Nanobody variants against a BolA family regulator

The target is a BolA family transcriptional regulator from Betaproteobacteria.

Target sequence: MPVVDLIRERLQTLDPLVLEIGDESHLHKGHAGNTGGGHYAVLVVSRHFEGASRLNRQKTVKSLLKDLFSDGIIHALGIRAAAPDEYFHTAD

Starting nanobody, numbered sequentially along the chain: QLQLVESGGGLVQAGGSMRLSCAASGSIIGALMGWHRQAPGKQRELVAAIKDDRTLYDDSVKGRFTISRDNTKNTVYLQMNSLKVEDTAVYYCARRDKSENFRLYWGQGTQVTVSS

This is the structural model for those sequences.
């Protein structure tokens, strides 16, 4: 199963309104085999982020992917996490 | 420039039903569409949103309101049932394009007044 599909499965617990996942491993190719993991980016919009700080949102997403980090499947993860109302009002 | 035009608002008695429409001047496929409302003296707040097959509702309207879309008519609907006086507000249609575009569009709003 592709790693993107694993990430998608893990993040379904957030019941996301928007979920976009990119595999960015080719942009950091150099020594991906030596580091043992890939580079990914996610955009997730979910009510679970209402009232949450940027740091707590990152912790929430990383905790749902904990096994993928600990198993060395994910080396680096770029996270954009927003609540639905703020995503409607934020220009990025 | 894309335009959003709301319609269907008006006066209704508590317990009644009403359907709002939001007609877009262009395709709504792939866009995040939403209904927001602003009651007198309050901040505008999200009521319901739809993207592809995913929907989301504010807790105060869940089970009473249904958001839907007709892509062939470029129109988003809000079916409002079991209306309460606290649902009285100006209702706004909103659109956010896919992340690359960053455009946020608002309609002019339609007044919904629920009388007891």

Nothing here is measured; every structure and every effect on binding is a model's prediction.

The first candidate is R54L, in CDR2. The binder's R54 forms a salt bridge with target D15 and hydrogen-bonds to the backbone of target P16. The R54L variant is dropped: it is predicted to bind far worse than the start. The model finds no reliable placement for it. Leucine's side chain offers neither charge nor hydrogen bonds, so this spot probably prefers a polar residue.

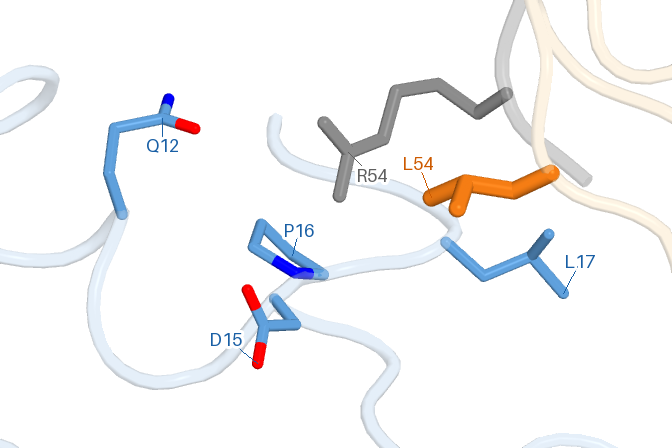
R54L beside target Q12, D15, P16 and L17, with the old side chain gray, the new one orange and target residues blue. Dashes in these pictures mark polar contacts in a single prediction; the discussion ignores those that don't recur across predictions.

Next is F102E, in CDR3, where the phenylalanine rests against target A91. The result is a predicted affinity gain, and this becomes the working design. E102 forms a salt bridge with target R80 and touches target D92. Elsewhere, binder L32 reaches target V18, and binder L46 and S99 gain backbone hydrogen bonds to target D85 and E20, while binder Y57 loses its bond to target R47. A negative charge likely suits the surroundings of R80 better than an aromatic ring.

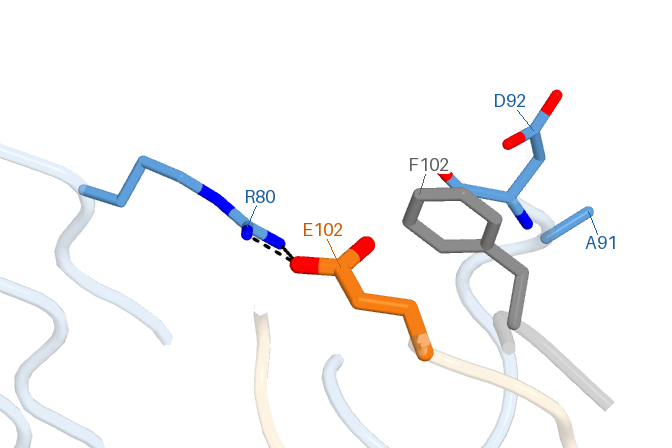
F102E with target R80, A91 and D92.

R96G removes a CDR3 side chain that lies against target Y87 and hydrogen-bonds to the backbone of target Y87 and T90, close to the like charge of target R80. Introduce it and predicted binding declines steeply. No dependable complex emerges. The arginine's contacts appear to outweigh any repulsion, and glycine may also loosen the loop.

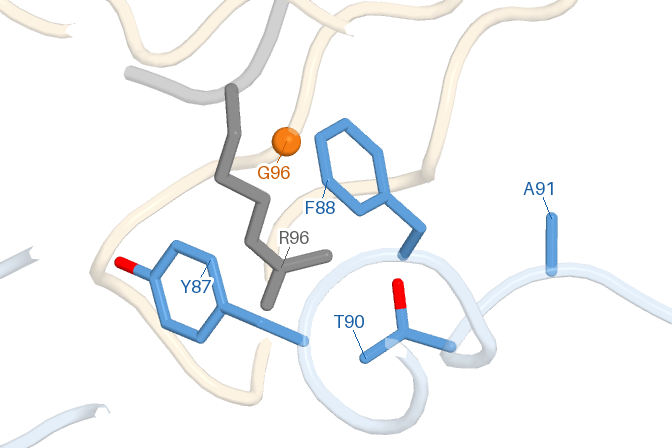
R96G with target Y87, F88, T90 and A91.

E102Y replaces the glutamate that pairs with target R80 and touches target D92. In predicted binding, it leaves the binder far inferior to the working design. The variant has no settled pose. Losing the negative charge is a plausible cause, though there are no contacts to explain the size of the fall.

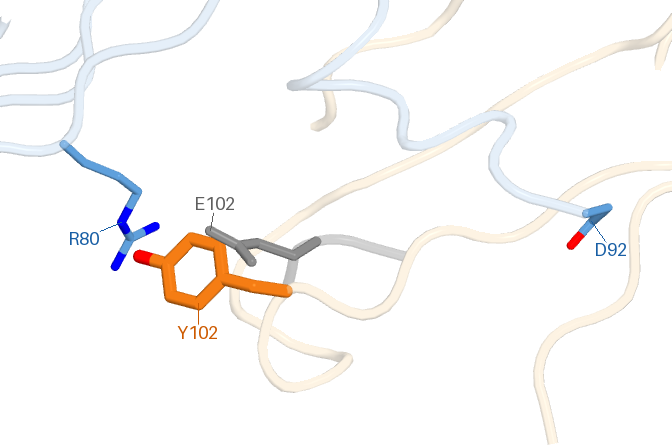
E102Y with target R80 and D92.

L32H/K98N alters two loops. In CDR1, L32 nestles among target L17, V18, Y87 and F88; in CDR3, K98 lies against target E20. The variant is dropped, with much weaker binding expected. The model cannot place it with confidence. A polar histidine may fit the hydrophobic patch poorly, but the two mutations are not separated.

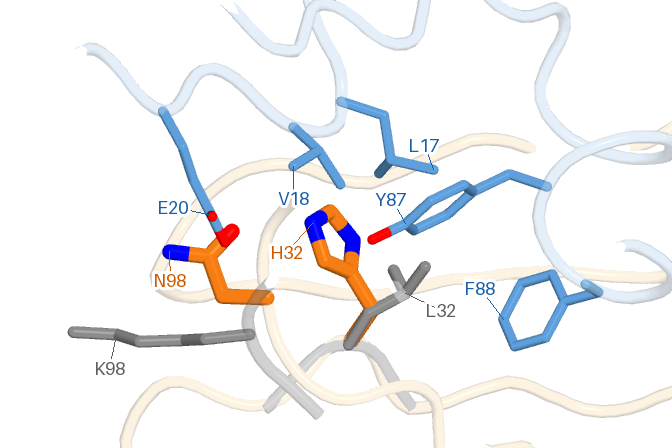
L32H/K98N laid onto the earlier design's pose, with target L17, V18, E20, Y87 and F88.

M33L/E102F changes a CDR1 methionine that only grazes target F88, along with the glutamate paired with target R80. The outcome is a predicted affinity loss. L33 stays at the margin, F102 rests on target T90, A91 and D92, and binder S99 loses its backbone bond to target E20. The missing charge is the likelier cause, although M33L may contribute.

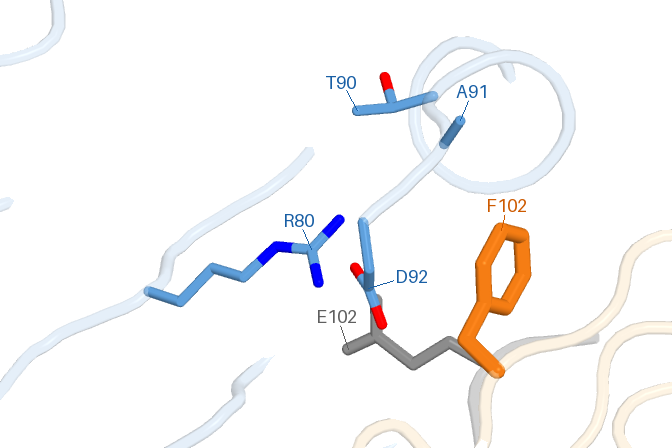
E102F with target R80, T90, A91 and D92.

G34A adds a methyl group to a CDR1 glycine in faint contact with target F88. Make this change and modelled binding falls sharply. No credible bound arrangement is found. There may be no room for a side chain beside F88, or the binder's backbone may need glycine here.

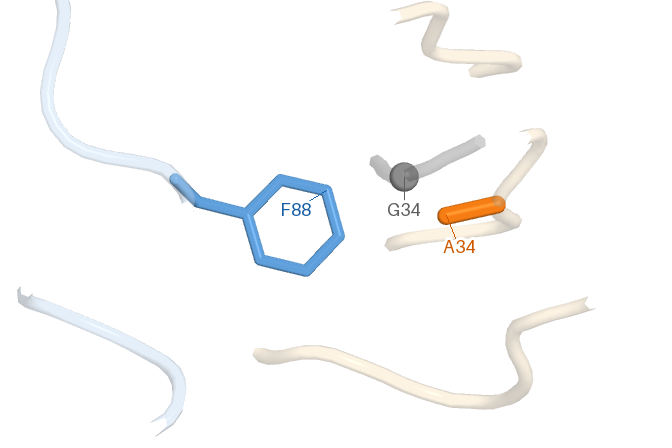
G34A with target F88.

M33I/G34I puts branched side chains at neighboring binder positions that each just brush target F88. The pair is predicted to make the binder far inferior to the working design. Its position on the target is unresolved. Crowding at position 34 would agree with G34A, though the share of M33I is unknown.

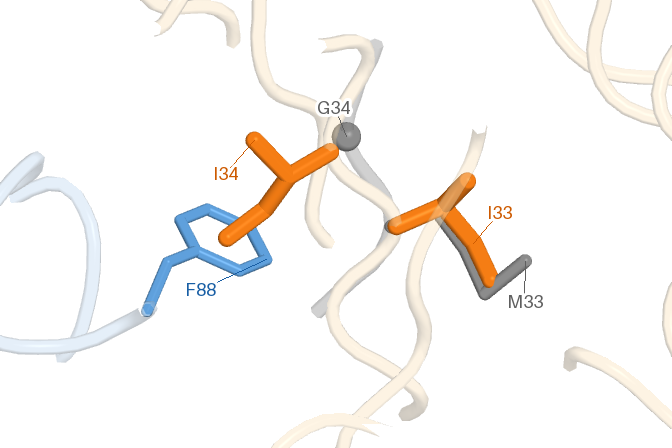
M33I/G34I laid onto the earlier design's pose, with target F88.

L32K/L56Q replaces two binder leucines: L32, against target L17, V18, Y87 and F88, and CDR2's L56, against target R47 and P84. This variant is dropped, as it is predicted to bind far worse. It finds no convincing fit. Burying a lysine among hydrophobic residues would be costly, but L56Q could also matter.

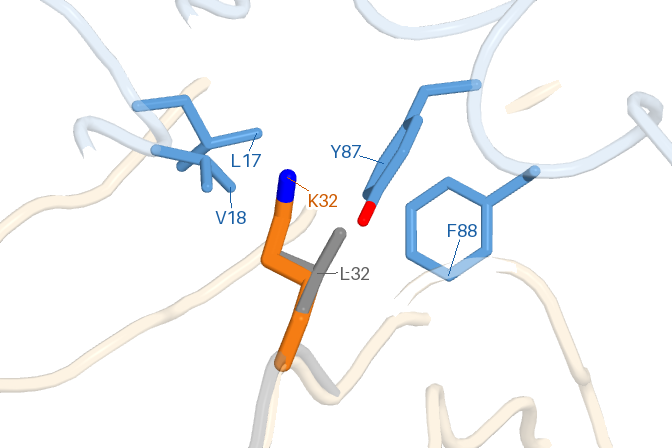
L32K laid onto the earlier design's pose, with target L17, V18, Y87 and F88.

K51R/L56Y falls within CDR2, where K51 touches target V18 and L56 touches target R47 and P84. Predicted affinity rises, and both mutations join F102E in the working design. R51 keeps the V18 contact and forms a salt bridge with target E20. Y56 retains the leucine's partners, reaches target L17 and hydrogen-bonds to target E50. Binder R54 now also meets L17, and binder Y57 regains its backbone bond to R47. Both new side chains seem to add polar contacts without giving up packing, and neither can be credited alone.

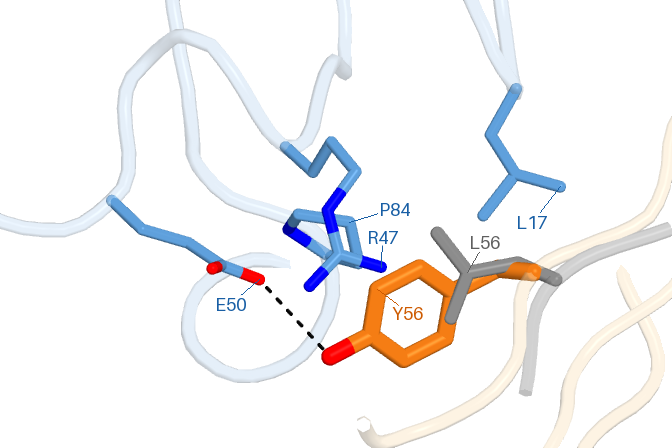
L56Y with target L17, R47, E50 and P84.

E102D shortens the acidic side chain that pairs with target R80. Introduce it and there is little shift in predicted binding, so E102 stays. D102 holds no persistent contact with the target. This suggests that a negative charge in the area, or simply the absence of a bulky ring, matters more than the particular salt bridge.

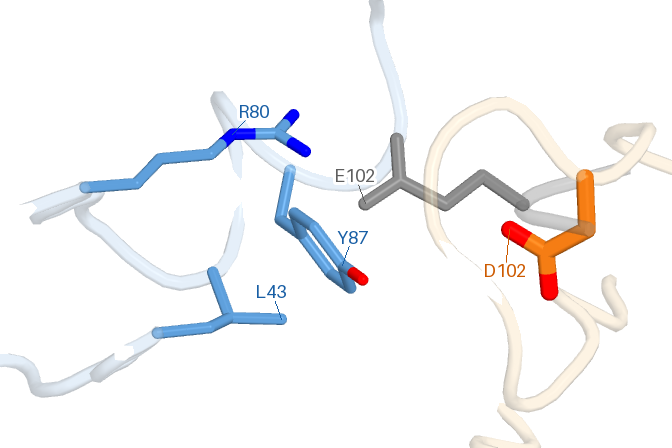
E102D with target L43, R80 and Y87.

G34M/R51N changes the glycine bordering target F88 and the arginine that touches target V18 and pairs with target E20. For binding, the model rates it far below the working design. No trustworthy pose results. Bulk at position 34 may be enough to account for this, with the loss of arginine's charge a possible added cost.

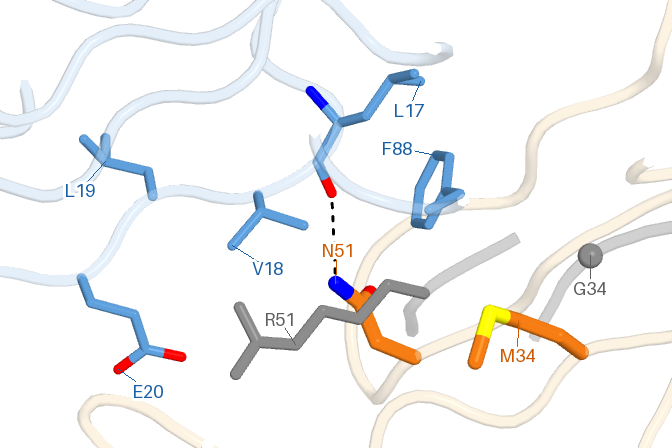
G34M/R51N with target L17, V18, L19, E20 and F88.

R96G returns, now alongside K51R/L56Y. Here R96 lies on target Y87 and hydrogen-bonds to its backbone, still near target R80. The variant is dropped for far weaker predicted binding. G96 hardly reaches target Y87 and F88. Binder D97 gains a backbone bond to Y87, but binder L46 loses its bond to target D85, and binder E102 its salt bridge to R80. The arginine may therefore help position other parts of the interface.

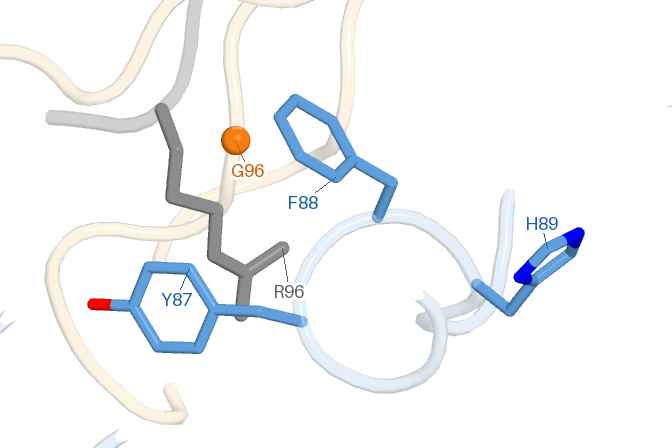
R96G with target Y87, F88 and H89.

R96W swaps the same arginine, with its packing and hydrogen bonding to target Y87, for a large aromatic residue. The result is a large loss of predicted affinity. W96 lies against target Y87, F88 and A91 but makes no hydrogen bond to the backbone. Packing alone apparently cannot replace what arginine's polar end provides.

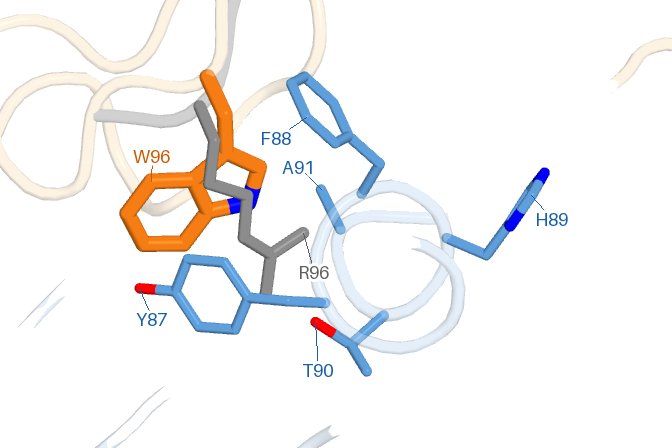
R96W with target Y87, F88, H89, T90 and A91.

K98V replaces a CDR3 lysine that now only skims target E20. Introduce it and predicted binding improves, so it enters the working design. V98 sits against target V18 and E20, while binder R96 gains contact with target F88 and binder E102 hydrogen-bonds to target Y87. A compact, branched side chain probably fits this target strand better than a flexible lysine, and may steady the loop.

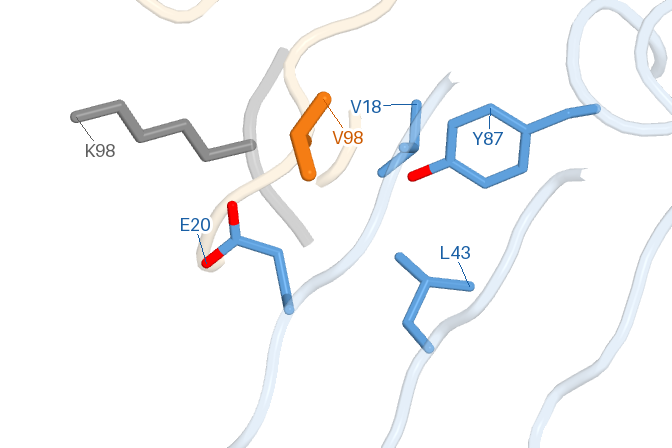
K98V with target V18, E20, L43 and Y87.

V98R/E102F changes the valine on target V18 and E20 and the glutamate bonded to target R80 and Y87. The binder is expected to be far inferior to the working design. R98 scarcely meets E20, and F102 rests on target D92 with neither polar bond. Lost packing and lost negative charge may both contribute.

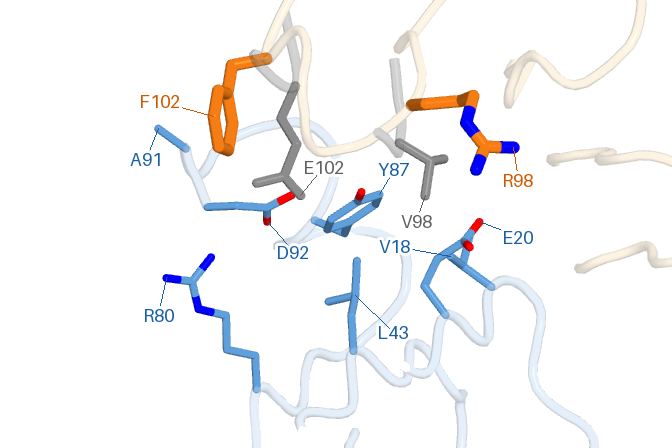
V98R/E102F with target V18, E20, R80, Y87 and D92.

R54H replaces an arginine that now hydrogen-bonds to target Q12, pairs with target D15 and touches target L17. The variant shows no clear gain or loss in predicted binding, and R54 is retained. H54 keeps only the L17 contact, so the salt bridge looks dispensable in this background. Histidine's polarity may distinguish it from leucine, but R54L was made in a different design, and the contacts do not explain the gap.

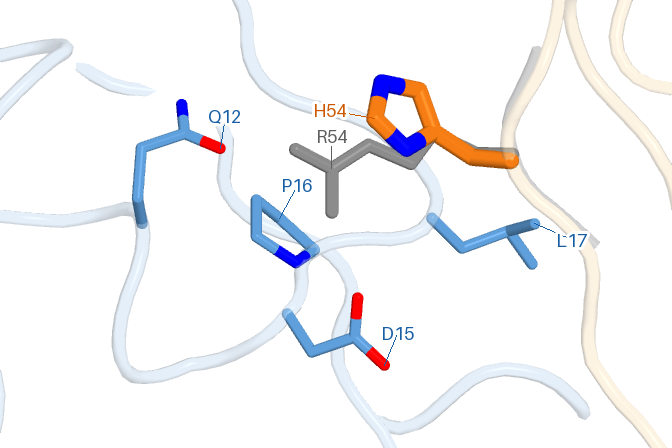
R54H with target Q12, D15, P16 and L17.

A49G/R51P alters CDR2 at A49, which tucks against target L17 and F88, and at R51, which pairs with target E20. Predicted affinity falls heavily. The model settles on no clear binding mode. Glycine removes a packing methyl group, while proline removes a charge and may distort the backbone; either could be responsible.

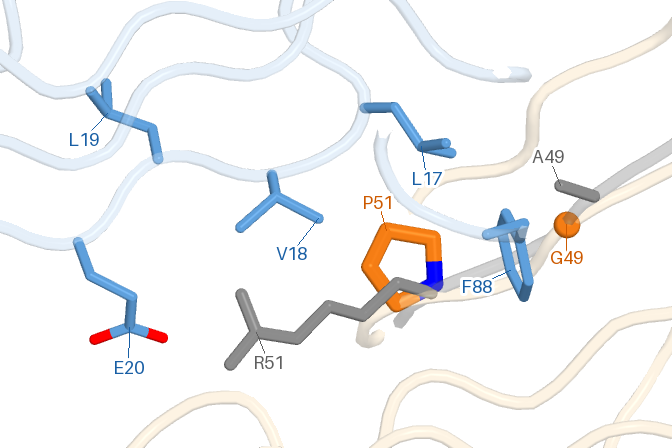
A49G/R51P with target L17, V18, L19, E20 and F88.

E102F, on its own, restores the starting phenylalanine in place of the glutamate bonded to target R80 and Y87. Introduce it and computed binding declines, so E102 remains. F102 makes only glancing contact with target L43, R80, Y87 and D92, although binder W106 now touches target H89. This single change supports the inference that an acid suits the position better than a ring.

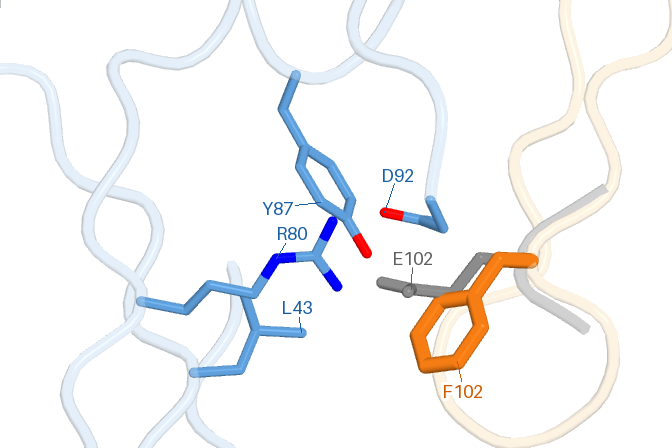
E102F with target L43, R80, Y87 and D92.

The best design overall carries K51R/L56Y/K98V/F102E. It is predicted to bind far better than the start, and its interface is modelled with confidence.

Final sequence: QLQLVESGGGLVQAGGSMRLSCAASGSIIGALMGWHRQAPGKQRELVAAIRDDRTYYDDSVKGRFTISRDNTKNTVYLQMNSLKVEDTAVYYCARRDVSENERLYWGQGTQVTVSS

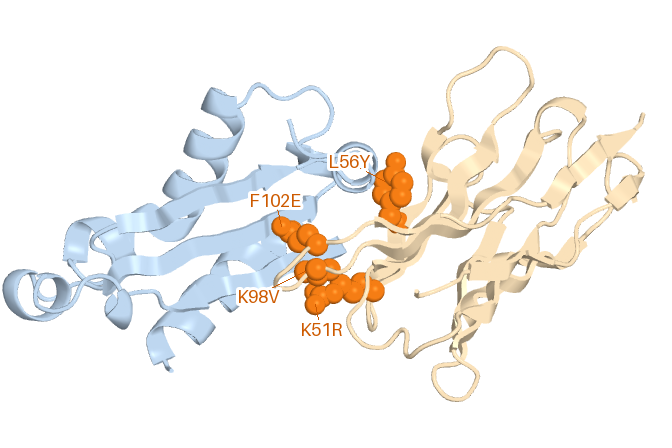
The final complex, with the target pale blue, the binder pale orange and the side chains that differ from the start as orange spheres.

The predictions favor a binder that fits closely over the hydrophobic patch of target L17, V18, Y87 and F88. Binder L32, H36, L46, A49, A94 and L104 gather around F88, although none is varied alone. Binder position 34 is best left as glycine, since even alanine is strongly disfavored. Position 96 favors arginine, which both packs against target Y87 and hydrogen-bonds to its backbone, and position 98 favors a compact valine against target V18 and E20.

Around that patch, the predictions favor complementary polar groups on the binder: glutamate or aspartate at 102 near target R80 and, as a pair, arginine at 51 facing target E20 with tyrosine at 56 reaching target E50. Binder Y57 and D59 hold target R47 in the model but are untested, and position 54 accepts arginine or histidine. The binder changes to avoid are added bulk at 34, leucine at 54, glycine or tryptophan at 96, and phenylalanine or tyrosine at 102. Histidine or lysine at 32, glycine at 49, and asparagine or proline at 51 also look unfavorable, though that evidence comes only from combined mutations.